This target's binding face mixes two kinds of chemistry. Oily side chains, including an exposed tryptophan, lie among positively charged arginines, with acidic residues close by. A binder has to cover the oily surface, since burying it away from water is favorable, while also giving each charge a suitable partner. A side chain that suits one patch may be wrong for its neighbor. The target is a RelE/ParE family toxin from bacteria, the toxin half of a type II toxin-antitoxin system.

Every structure and binding effect described here is computed, not measured.

Target sequence: MQIEWGIRAIRDMRRLDARDRERVIAKIEQYAENPTSLARQVIALTDSPYRRLRVGQHRVIFATEHGEPATLVVLRVRHRREAYD

Starting binder sequence: NLPEGAKTMIYLLRQTLKNIKETLESFPRQLERLYRRLKGEGEEGEEPISEEEFRRRVKELVRDTIEKIKRLIAYAAEAIKIIIEIILKALQ

Modelled complex:
């Protein structure tokens, strides 16, 4: 699966320290390689095409777009205390 | 050697550049696939399409490809801006 970082996700990543950025990148790469390996860390968001991946104290909002290859689109990287917690 | 914060943002830029490359490389494959369906030579499970449907789908493919490239370039520009800000701040 290809990984696309949207403009808001890029800006969200800037706000993280380098260690948290590395953790988010590693988890996103793991999910793109093998989605089932992180199934317990992922939930579908109600009434939307979006999903949420847990990465420590952060939540990654993403969607999957069909294609060859399919694309994992990272939309937001939020702290658990923000709008989703 | 670059500041550590810049390395992870450079990774994001490289991912975006890879996506641009893949989008551009995908266009001729998708166009050829549509043309084969027009000629009745589509892959298993693909219905032939009319000349009218072919023209419609080519227009959509071109539009969608151009819009995706524009989006990805904006993402790359944002990543570049952030990388420069990190590097310049490290020089203070």
């Amino acid at each position: 699966m290809q990984i696309e970082w949207g403009i808001r996700a890029i800006r969200d990543m800037r706000r993280l320290d380098a260690r948290d950025r590395e953790r988010v990148i590693a988890k996103i790469e793991q999910y793109a390689e093998n989605p089932t390996s992180l199934a317990r860390q992922v939930i579908a968001l109600t009434d939307s095409p979006y999903r949420r991946l847990r990465v420590g104290q952060h939540r990654v909002i993403f969607a999957t777009e069909h294609g060859e290859p399919a694309t994992l689109v990272v939309l937001r990287v939020r702290h658990r205390r923000e709008a989703y917690d | 050697n670059l500041p550590e914060g810049a390395k992870t943002m450079i990774y994001l830029l490289r991912q975006t550049l890879k996506n641009i490359k893949e989008t551009l490389e995908s266009f001729p494959r998708q166009l050829e696939r549509l043309y084969r369906r027009l000629k009745g030579e589509g892959e298993e499970g693909e219905e032939p399409i009319s000349e009218e449907e072919f023209r419609r789908r080519v227009k959509e493919l071109v539009r969608d490809t151009i819009e995706k490239i524009k989006r990805l370039i904006a993402y790359a520009a944002e990543a570049i801006k952030i990388i420069i800000e990190i590097i310049l701040k490290a020089l203070q």

The binder meets the target with two helices. On helix 1, binder L12 lies against target W5, I10, M13 and I25. On helix 2, binder Y75 covers target E4, W5, G6 and I7, while binder E78 forms a salt bridge with target R11. This starting design is the first incumbent.

## Round 1: R29L + E78M

What happens when helix 1 gives up a positive charge at position 29 and helix 2 swaps an acid for oily methionine at position 78? Predicted binding is sharply reduced, and the incumbent stays. Binder R29 has no steady contact to lose, but E78 packs against target I7 and R11 and pairs with R11's charge. Methionine cannot make that salt bridge, which may be part of the cost. The model of the variant is too uncertain to read new contacts from.

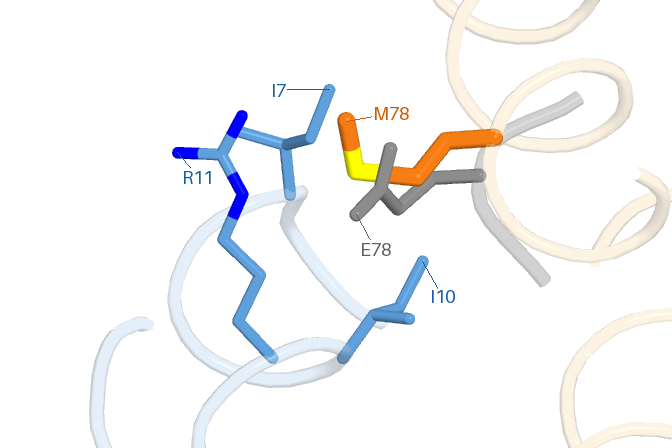
Close-up of E78M, with the old side chain in gray, the new one in orange and target residues I7, I10 and R11 in blue. These views use one predicted model apiece and draw its polar contacts as dashes; the text goes by what most predictions agree on, which may be fewer bonds.

## Round 2: E78D + A79V

Would a shorter acid at position 78 do, with a slightly larger oily residue beside it on helix 2? The pair leaves predicted binding far below the incumbent's, so it is dropped. E78 reaches target I7 and R11, whereas A79 only grazes target I10. Aspartate keeps the negative charge on a shorter side chain, so it may reach R11 less well. No reliable pose emerges to test that, and the two mutations cannot be separated.

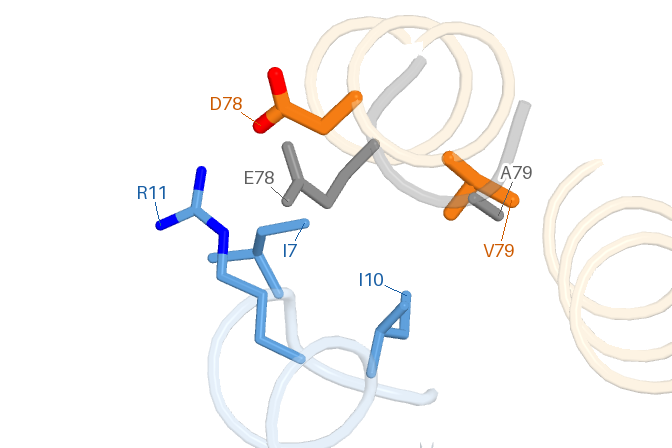
Close-up of E78D and A79V, with target residues I7, I10 and R11.

## Round 3: R29E + I82M

Can flexible methionine replace branched isoleucine at position 82 on helix 2, while position 29 on helix 1 turns from positive to negative? Predicted binding is again much reduced, and the incumbent remains. Yet M82 keeps the packing of I82 on target I10 and R14 and adds R11, and position 29 touches nothing steadily before or after. Elsewhere, binder T8 loses target I25 and E78 loses its packing on R11. These small losses do not explain so large a drop.

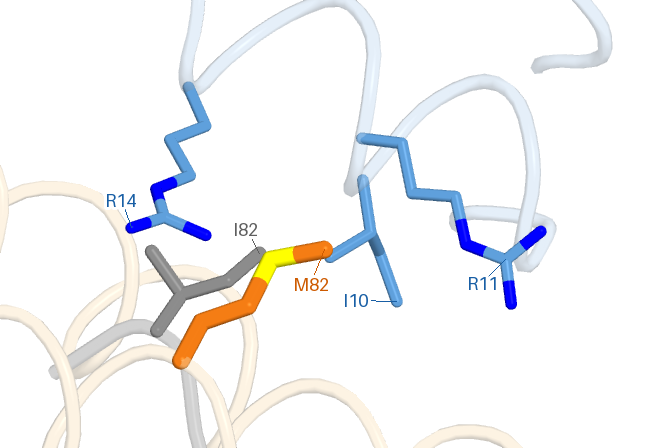
Close-up of I82M, with target residues I10, R11 and R14.

## Round 4: R29Y + Y75R

What if helix 2 trades an aromatic ring for a positive charge at position 75, and helix 1 gains a ring at position 29? Predicted binding is essentially unchanged, so the incumbent is kept. Y75 lies on target E4, W5, G6 and I7. R75 gives up W5, gains I10 and forms a salt bridge with target E4, but binder R71 loses its own bridge to that same acid. One charge pair seems to replace another, which would fit the level result. Y29 finds no steady partner.

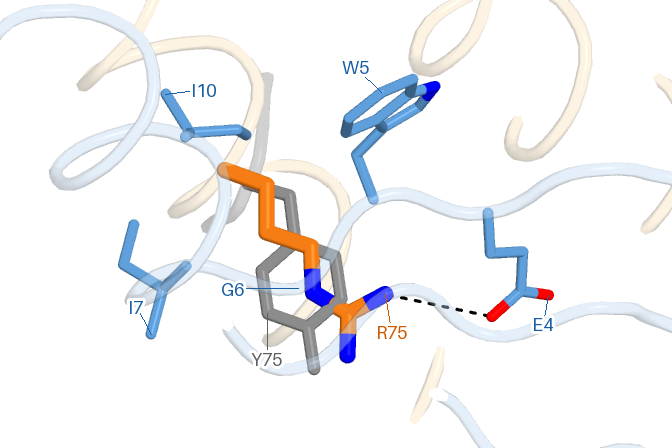
Close-up of Y75R, with target residues E4, W5, G6, I7 and I10.

## Round 5: G5A

Does a single added methyl group matter near the start of helix 1? Predicted binding is improved, and the G5A design becomes the incumbent. The contacts do not show why: position 5 only brushes target R21 before and after, while T8 loses target I25 and I82 loses target I10. Alanine favors a helix more than flexible glycine does, so a steadier helix is a plausible reason.

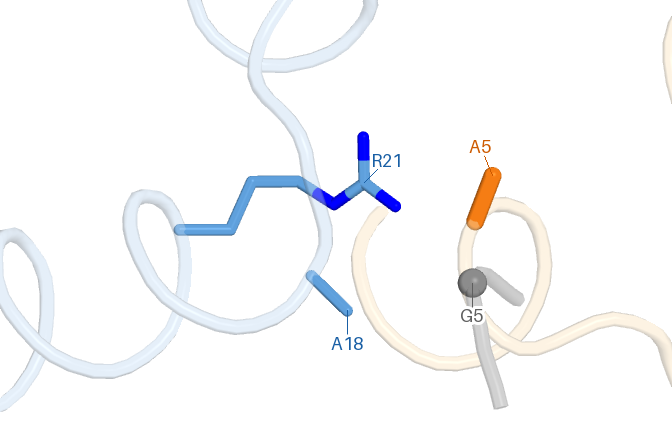
Close-up of G5A, with target residues A18 and R21.

## Round 6: M9E + Y75S

Can helix 1 take an acid at position 9 while helix 2 shrinks its tyrosine at position 75 to serine? Predicted binding falls steeply, and the incumbent holds. M9 packs on target M13 and R14, and Y75 spans target E4, W5, G6 and I7. Serine is probably too small to cover that stretch. The variant has no dependable pose, and the share of the loss due to M9E stays unknown.

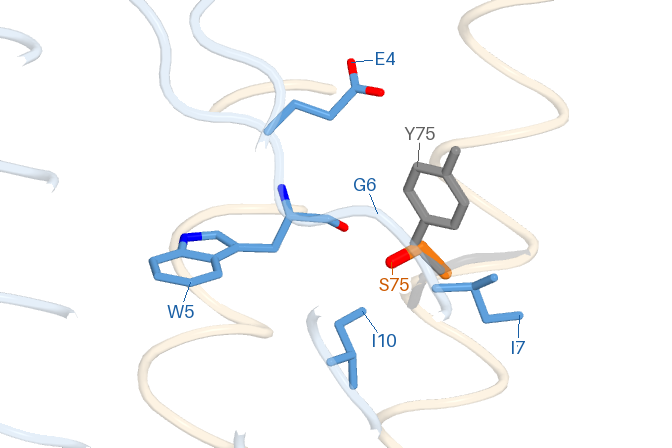
Close-up of Y75S, laid onto the earlier design's pose, with target residues E4, W5, G6, I7 and I10.

## Round 7: L12K

What does a positive charge do in the middle of helix 1's contact face? Alone, this mutation leaves predicted binding drastically reduced, and the incumbent stays. L12 sits against target W5, I10 and M13, a largely oily setting. Lysine's charge is poorly suited to being buried there, which likely explains the loss, although the variant's own pose cannot be trusted.

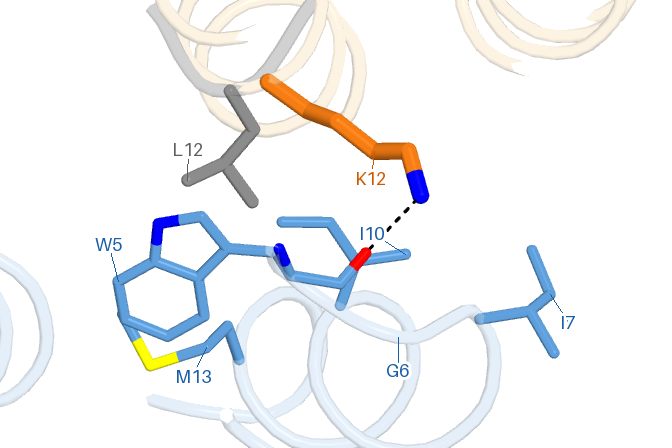
Close-up of L12K, with target residues W5, G6, I7, I10 and M13.

## Round 8: L12V + E78D

If position 12 stays oily but gets smaller, and position 78 on helix 2 stays acidic but gets shorter, is that gentle enough? Predicted binding is still heavily reduced, and neither mutation is carried forward. L12 covers target W5, I10 and M13; E78 packs on target I7 and R11 and pairs with R11. Both replacements keep the chemical character but lose size, so reach may be what is missing. With no trustworthy pose, the blame cannot be divided.

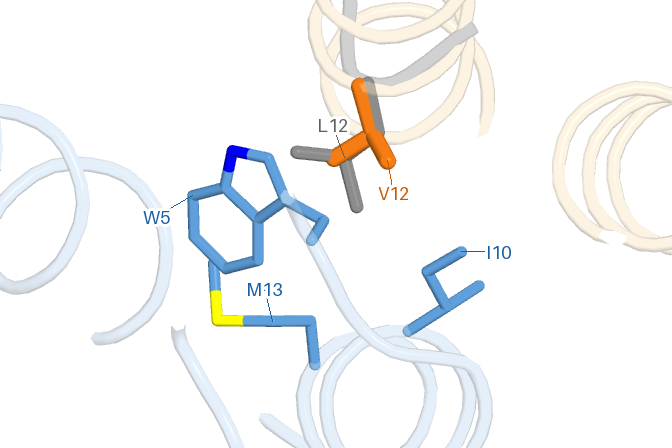
Close-up of L12V, with target residues W5, I10 and M13.

## Round 9: E4S + A79L

What if helix 1 drops a negative charge at position 4 while helix 2 gains a larger oily side chain at position 79? Predicted binding is improved, and the double mutant is the new incumbent. Binder E4 had a salt bridge with target R21 but sat close to target E22, another acid. S4 keeps a hydrogen bond to R21 without that like charge. L79 now packs on target I10, which A79 barely reached. Either change could help; the round does not say which does.

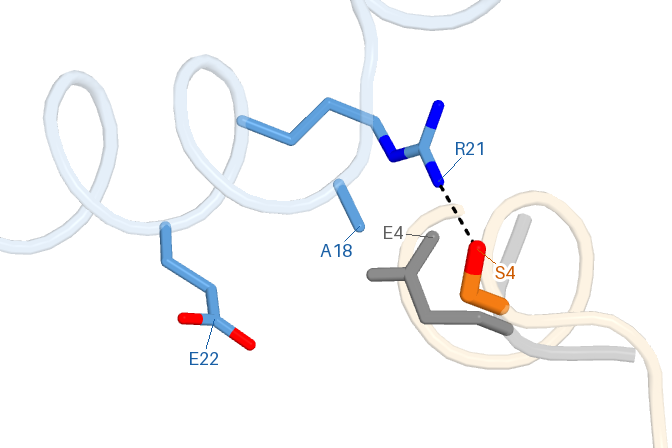
Close-up of E4S, with target residues A18, R21 and E22.

## Round 10: K89A

Does removing a positive charge near the end of helix 2 matter? Predicted binding is about level with the incumbent's, which is retained. Neither K89 nor A89 has a steady contact with the target, so a small effect is what one would expect.

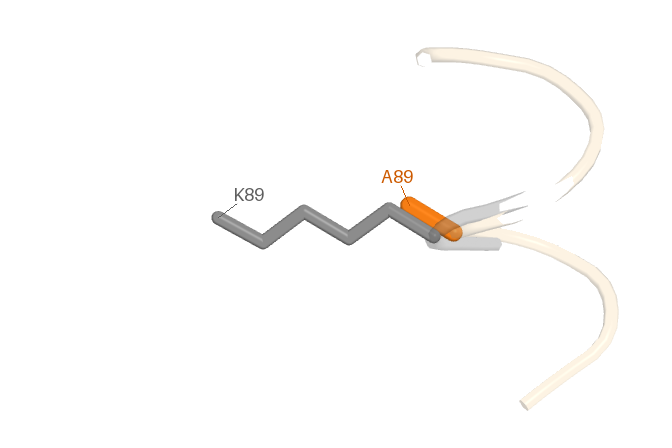
Close-up of K89A, where no target residue is close enough to be drawn.

## Round 11: L79R

Could a long, charged side chain at position 79 on helix 2 do more than leucine? Predicted binding is reduced, and L79 stays in the incumbent. The contacts look richer at first: R79 still packs on target I10, adds W5 and hydrogen-bonds to W5's backbone. However, Y75 loses W5 and E78 loses its salt bridge with target R11. A charged group is probably a poorer match for oily I10 than leucine is.

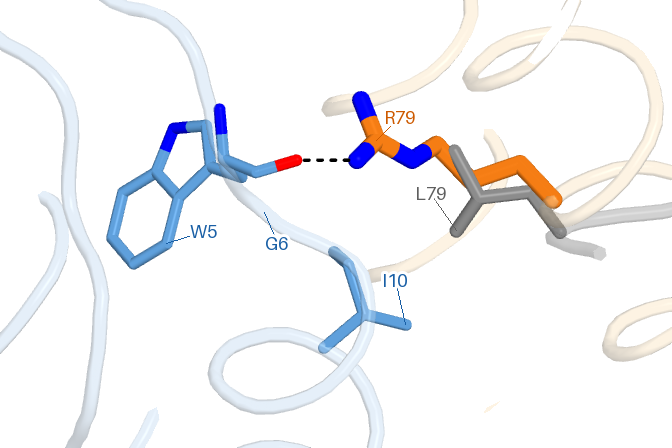
Close-up of L79R, with target residues W5, G6 and I10.

## Round 12: A5E

With target arginines nearby, does an acid at position 5 of helix 1 pay off? Predicted binding is unchanged to within a small margin, so the incumbent keeps A5. E5 does gain a salt bridge with target R14 and packs on R21, where alanine only grazed R21. A charge must shed water to form such a pair, and that cost may cancel the gain.

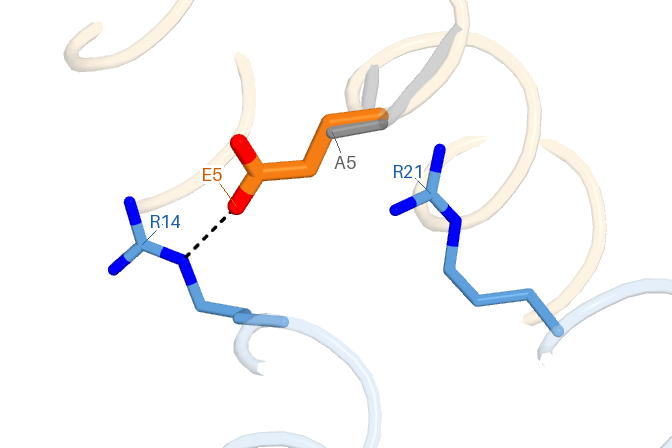
Close-up of A5E, with target residues R14 and R21.

## Round 13: L12Y + K68E

Can position 12 on helix 1 hold an aromatic ring while position 68 on helix 2 reverses its charge? Predicted binding collapses relative to the incumbent, which stays. L12 packs on target W5, and binder K68 hydrogen-bonds to target Q2 and T71. Tyrosine is bulkier than leucine and carries a polar group, so it may not fit the same space. The pose is unreliable, and K68E may share the blame.

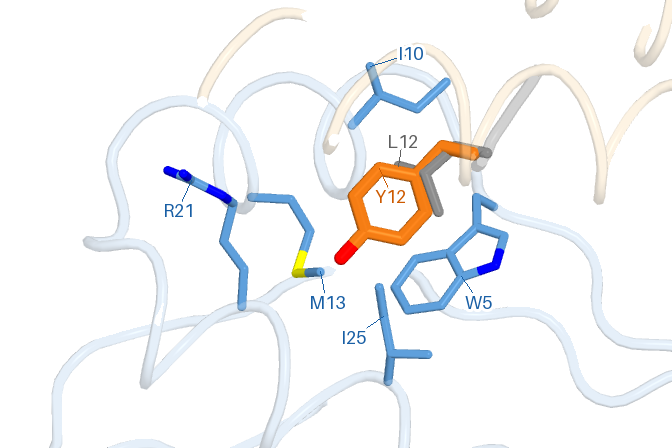
Close-up of L12Y, laid onto the earlier design's pose, with target residues W5, I10, M13, R21 and I25.

## Round 14: S26P + R71P

What does one proline in each helix do, at positions 26 and 71? Predicted binding is reduced, and both prolines are discarded. S26 had a hydrogen bond to the backbone of target E68, and R71 a salt bridge with target E4; both are gone. Binder R33 also loses target E68, and K68 loses target Q2. Proline's side chain can neither hydrogen-bond nor carry a charge, which fits the direct losses.

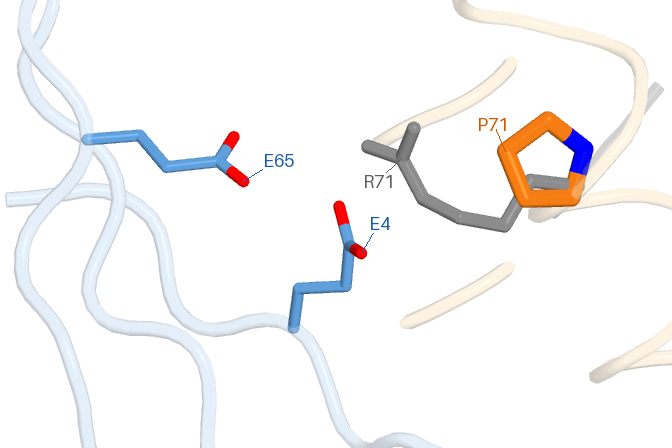
Close-up of R71P, with target residues E4 and E65.

## Round 15: E22L + R71K

Can helix 1 swap an acid for leucine at position 22 if helix 2 keeps a positive charge at position 71? Predicted binding is much the same, and the incumbent is not replaced. Binder E22's hydrogen bond to target Q2 gives way to packing on Q2 and P69. K71 keeps the salt bridge with target E4, presumably because lysine carries the same charge as arginine.

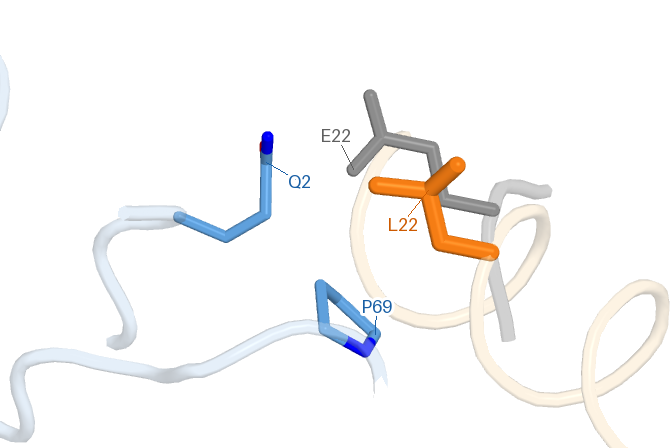
Close-up of E22L, with target residues Q2 and P69.

## Round 16: R33E + E78M

What if position 33 on helix 1 flips to negative while position 78 on helix 2 loses its charge? Predicted binding is reduced, and the incumbent survives. R33's salt bridge with target E68 disappears, as expected when an acid faces an acid. M78 still packs on target I7 and R11 but cannot pair with R11's charge. Two salt bridges go at once, a likely reason for the drop.

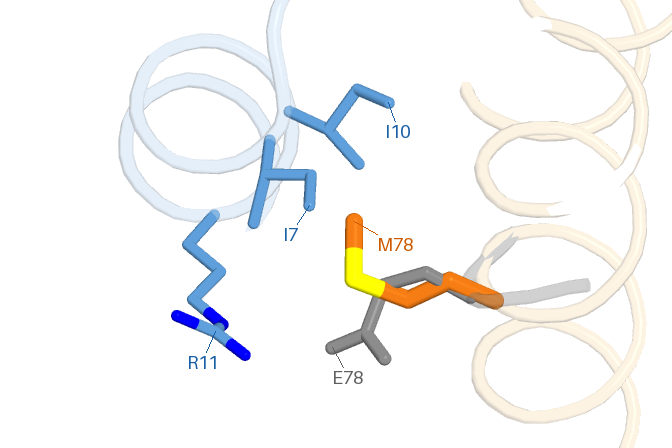
Close-up of E78M, with target residues I7, I10 and R11.

## Round 17: E32L + Y75Q

Can helix 2 replace its tyrosine at position 75 with a slimmer polar side chain, while helix 1 exchanges an acid for leucine at position 32? Predicted binding is improved, and this pair enters the incumbent. Q75 gives up target I7 but still packs on E4, W5 and G6, and it gains a hydrogen bond to E4. Its polar end may suit that acid. Position 32 has no steady contact either way, so any contribution from E32L is not visible in the contacts.

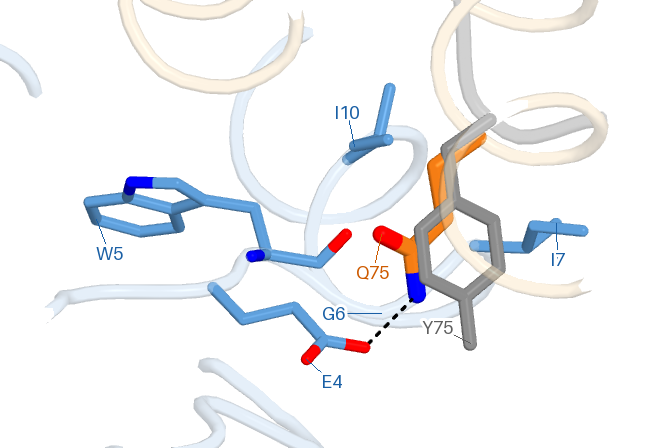
Close-up of Y75Q, with target residues E4, W5, G6, I7 and I10.

## Round 18: Q30D + I82D

Since target R14 is positive, would an acid at position 82 on helix 2 hold it better, with a second acid at position 30 on helix 1? Predicted binding is greatly reduced, and the incumbent stands. D82 does gain a salt bridge with R14 and still packs on it. Meanwhile Q15 loses target E29, N19 loses target Q2, and D30 loses a faint touch on target E68. Aspartate gives up isoleucine's oily surface, but the contacts do not account for the full size of the drop.

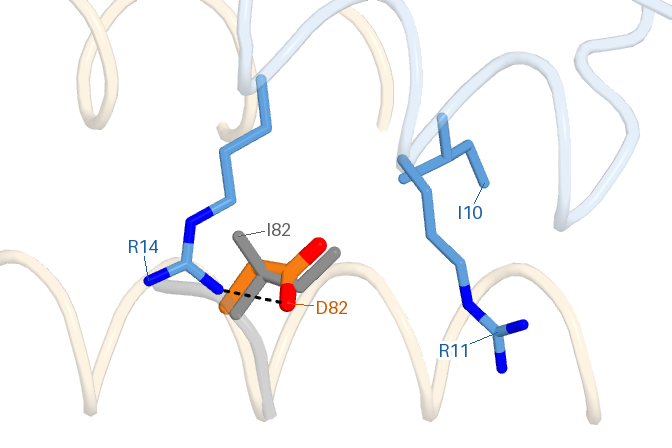
Close-up of I82D, with target residues I10, R11 and R14.

## What this target wants

The best design overall is the incumbent after Y75Q. It carries E4S, G5A, E32L, Y75Q and A79L, and its predicted binding is far better than the starting design's.

Final binder sequence: NLPSAAKTMIYLLRQTLKNIKETLESFPRQLLRLYRRLKGEGEEGEEPISEEEFRRRVKELVRDTIEKIKRLIAQAAELIKIIIEIILKALQ

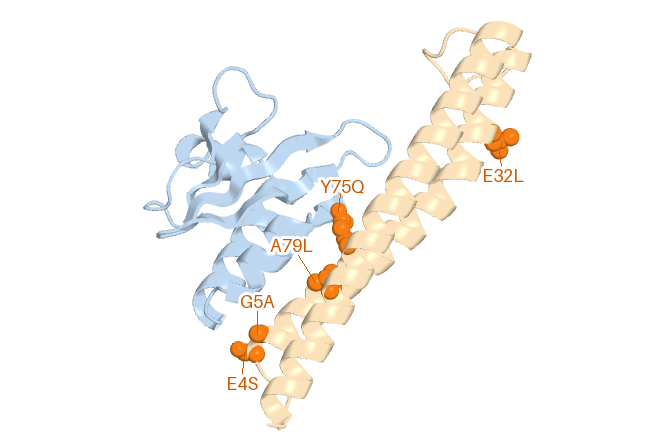
The whole final complex, with the target in pale blue, the binder in pale orange and the side chains that differ from the start as orange spheres.

The predictions favor an oily center with well-matched charges around it. At binder position 12, leucine against target W5 is the safest choice: lysine fails alone, while valine and tyrosine fail in company. Position 79 favors leucine over arginine on target I10. Position 82 appears to want isoleucine, though both alternatives came with a partner mutation.

For charges, glutamate at position 78 suits target R11; aspartate and methionine never help there, but neither was tried alone. A positive residue at 71 suits target E4, and arginine at 33 suits target E68. Position 75 accepts glutamine or arginine, both able to engage target E4, while serine appears too small.

At position 5, alanine is favored over glycine, and an added acid brings no gain. Serine at position 4 is promising but was tested only alongside A79L.

What to avoid, on these predictions, is a charge in the oily center, an acid facing the target's acids, or proline at the helix positions that hold polar contacts. A new salt bridge is not enough by itself: A5E gains one without benefit, and I82D gains one in a design that does far worse.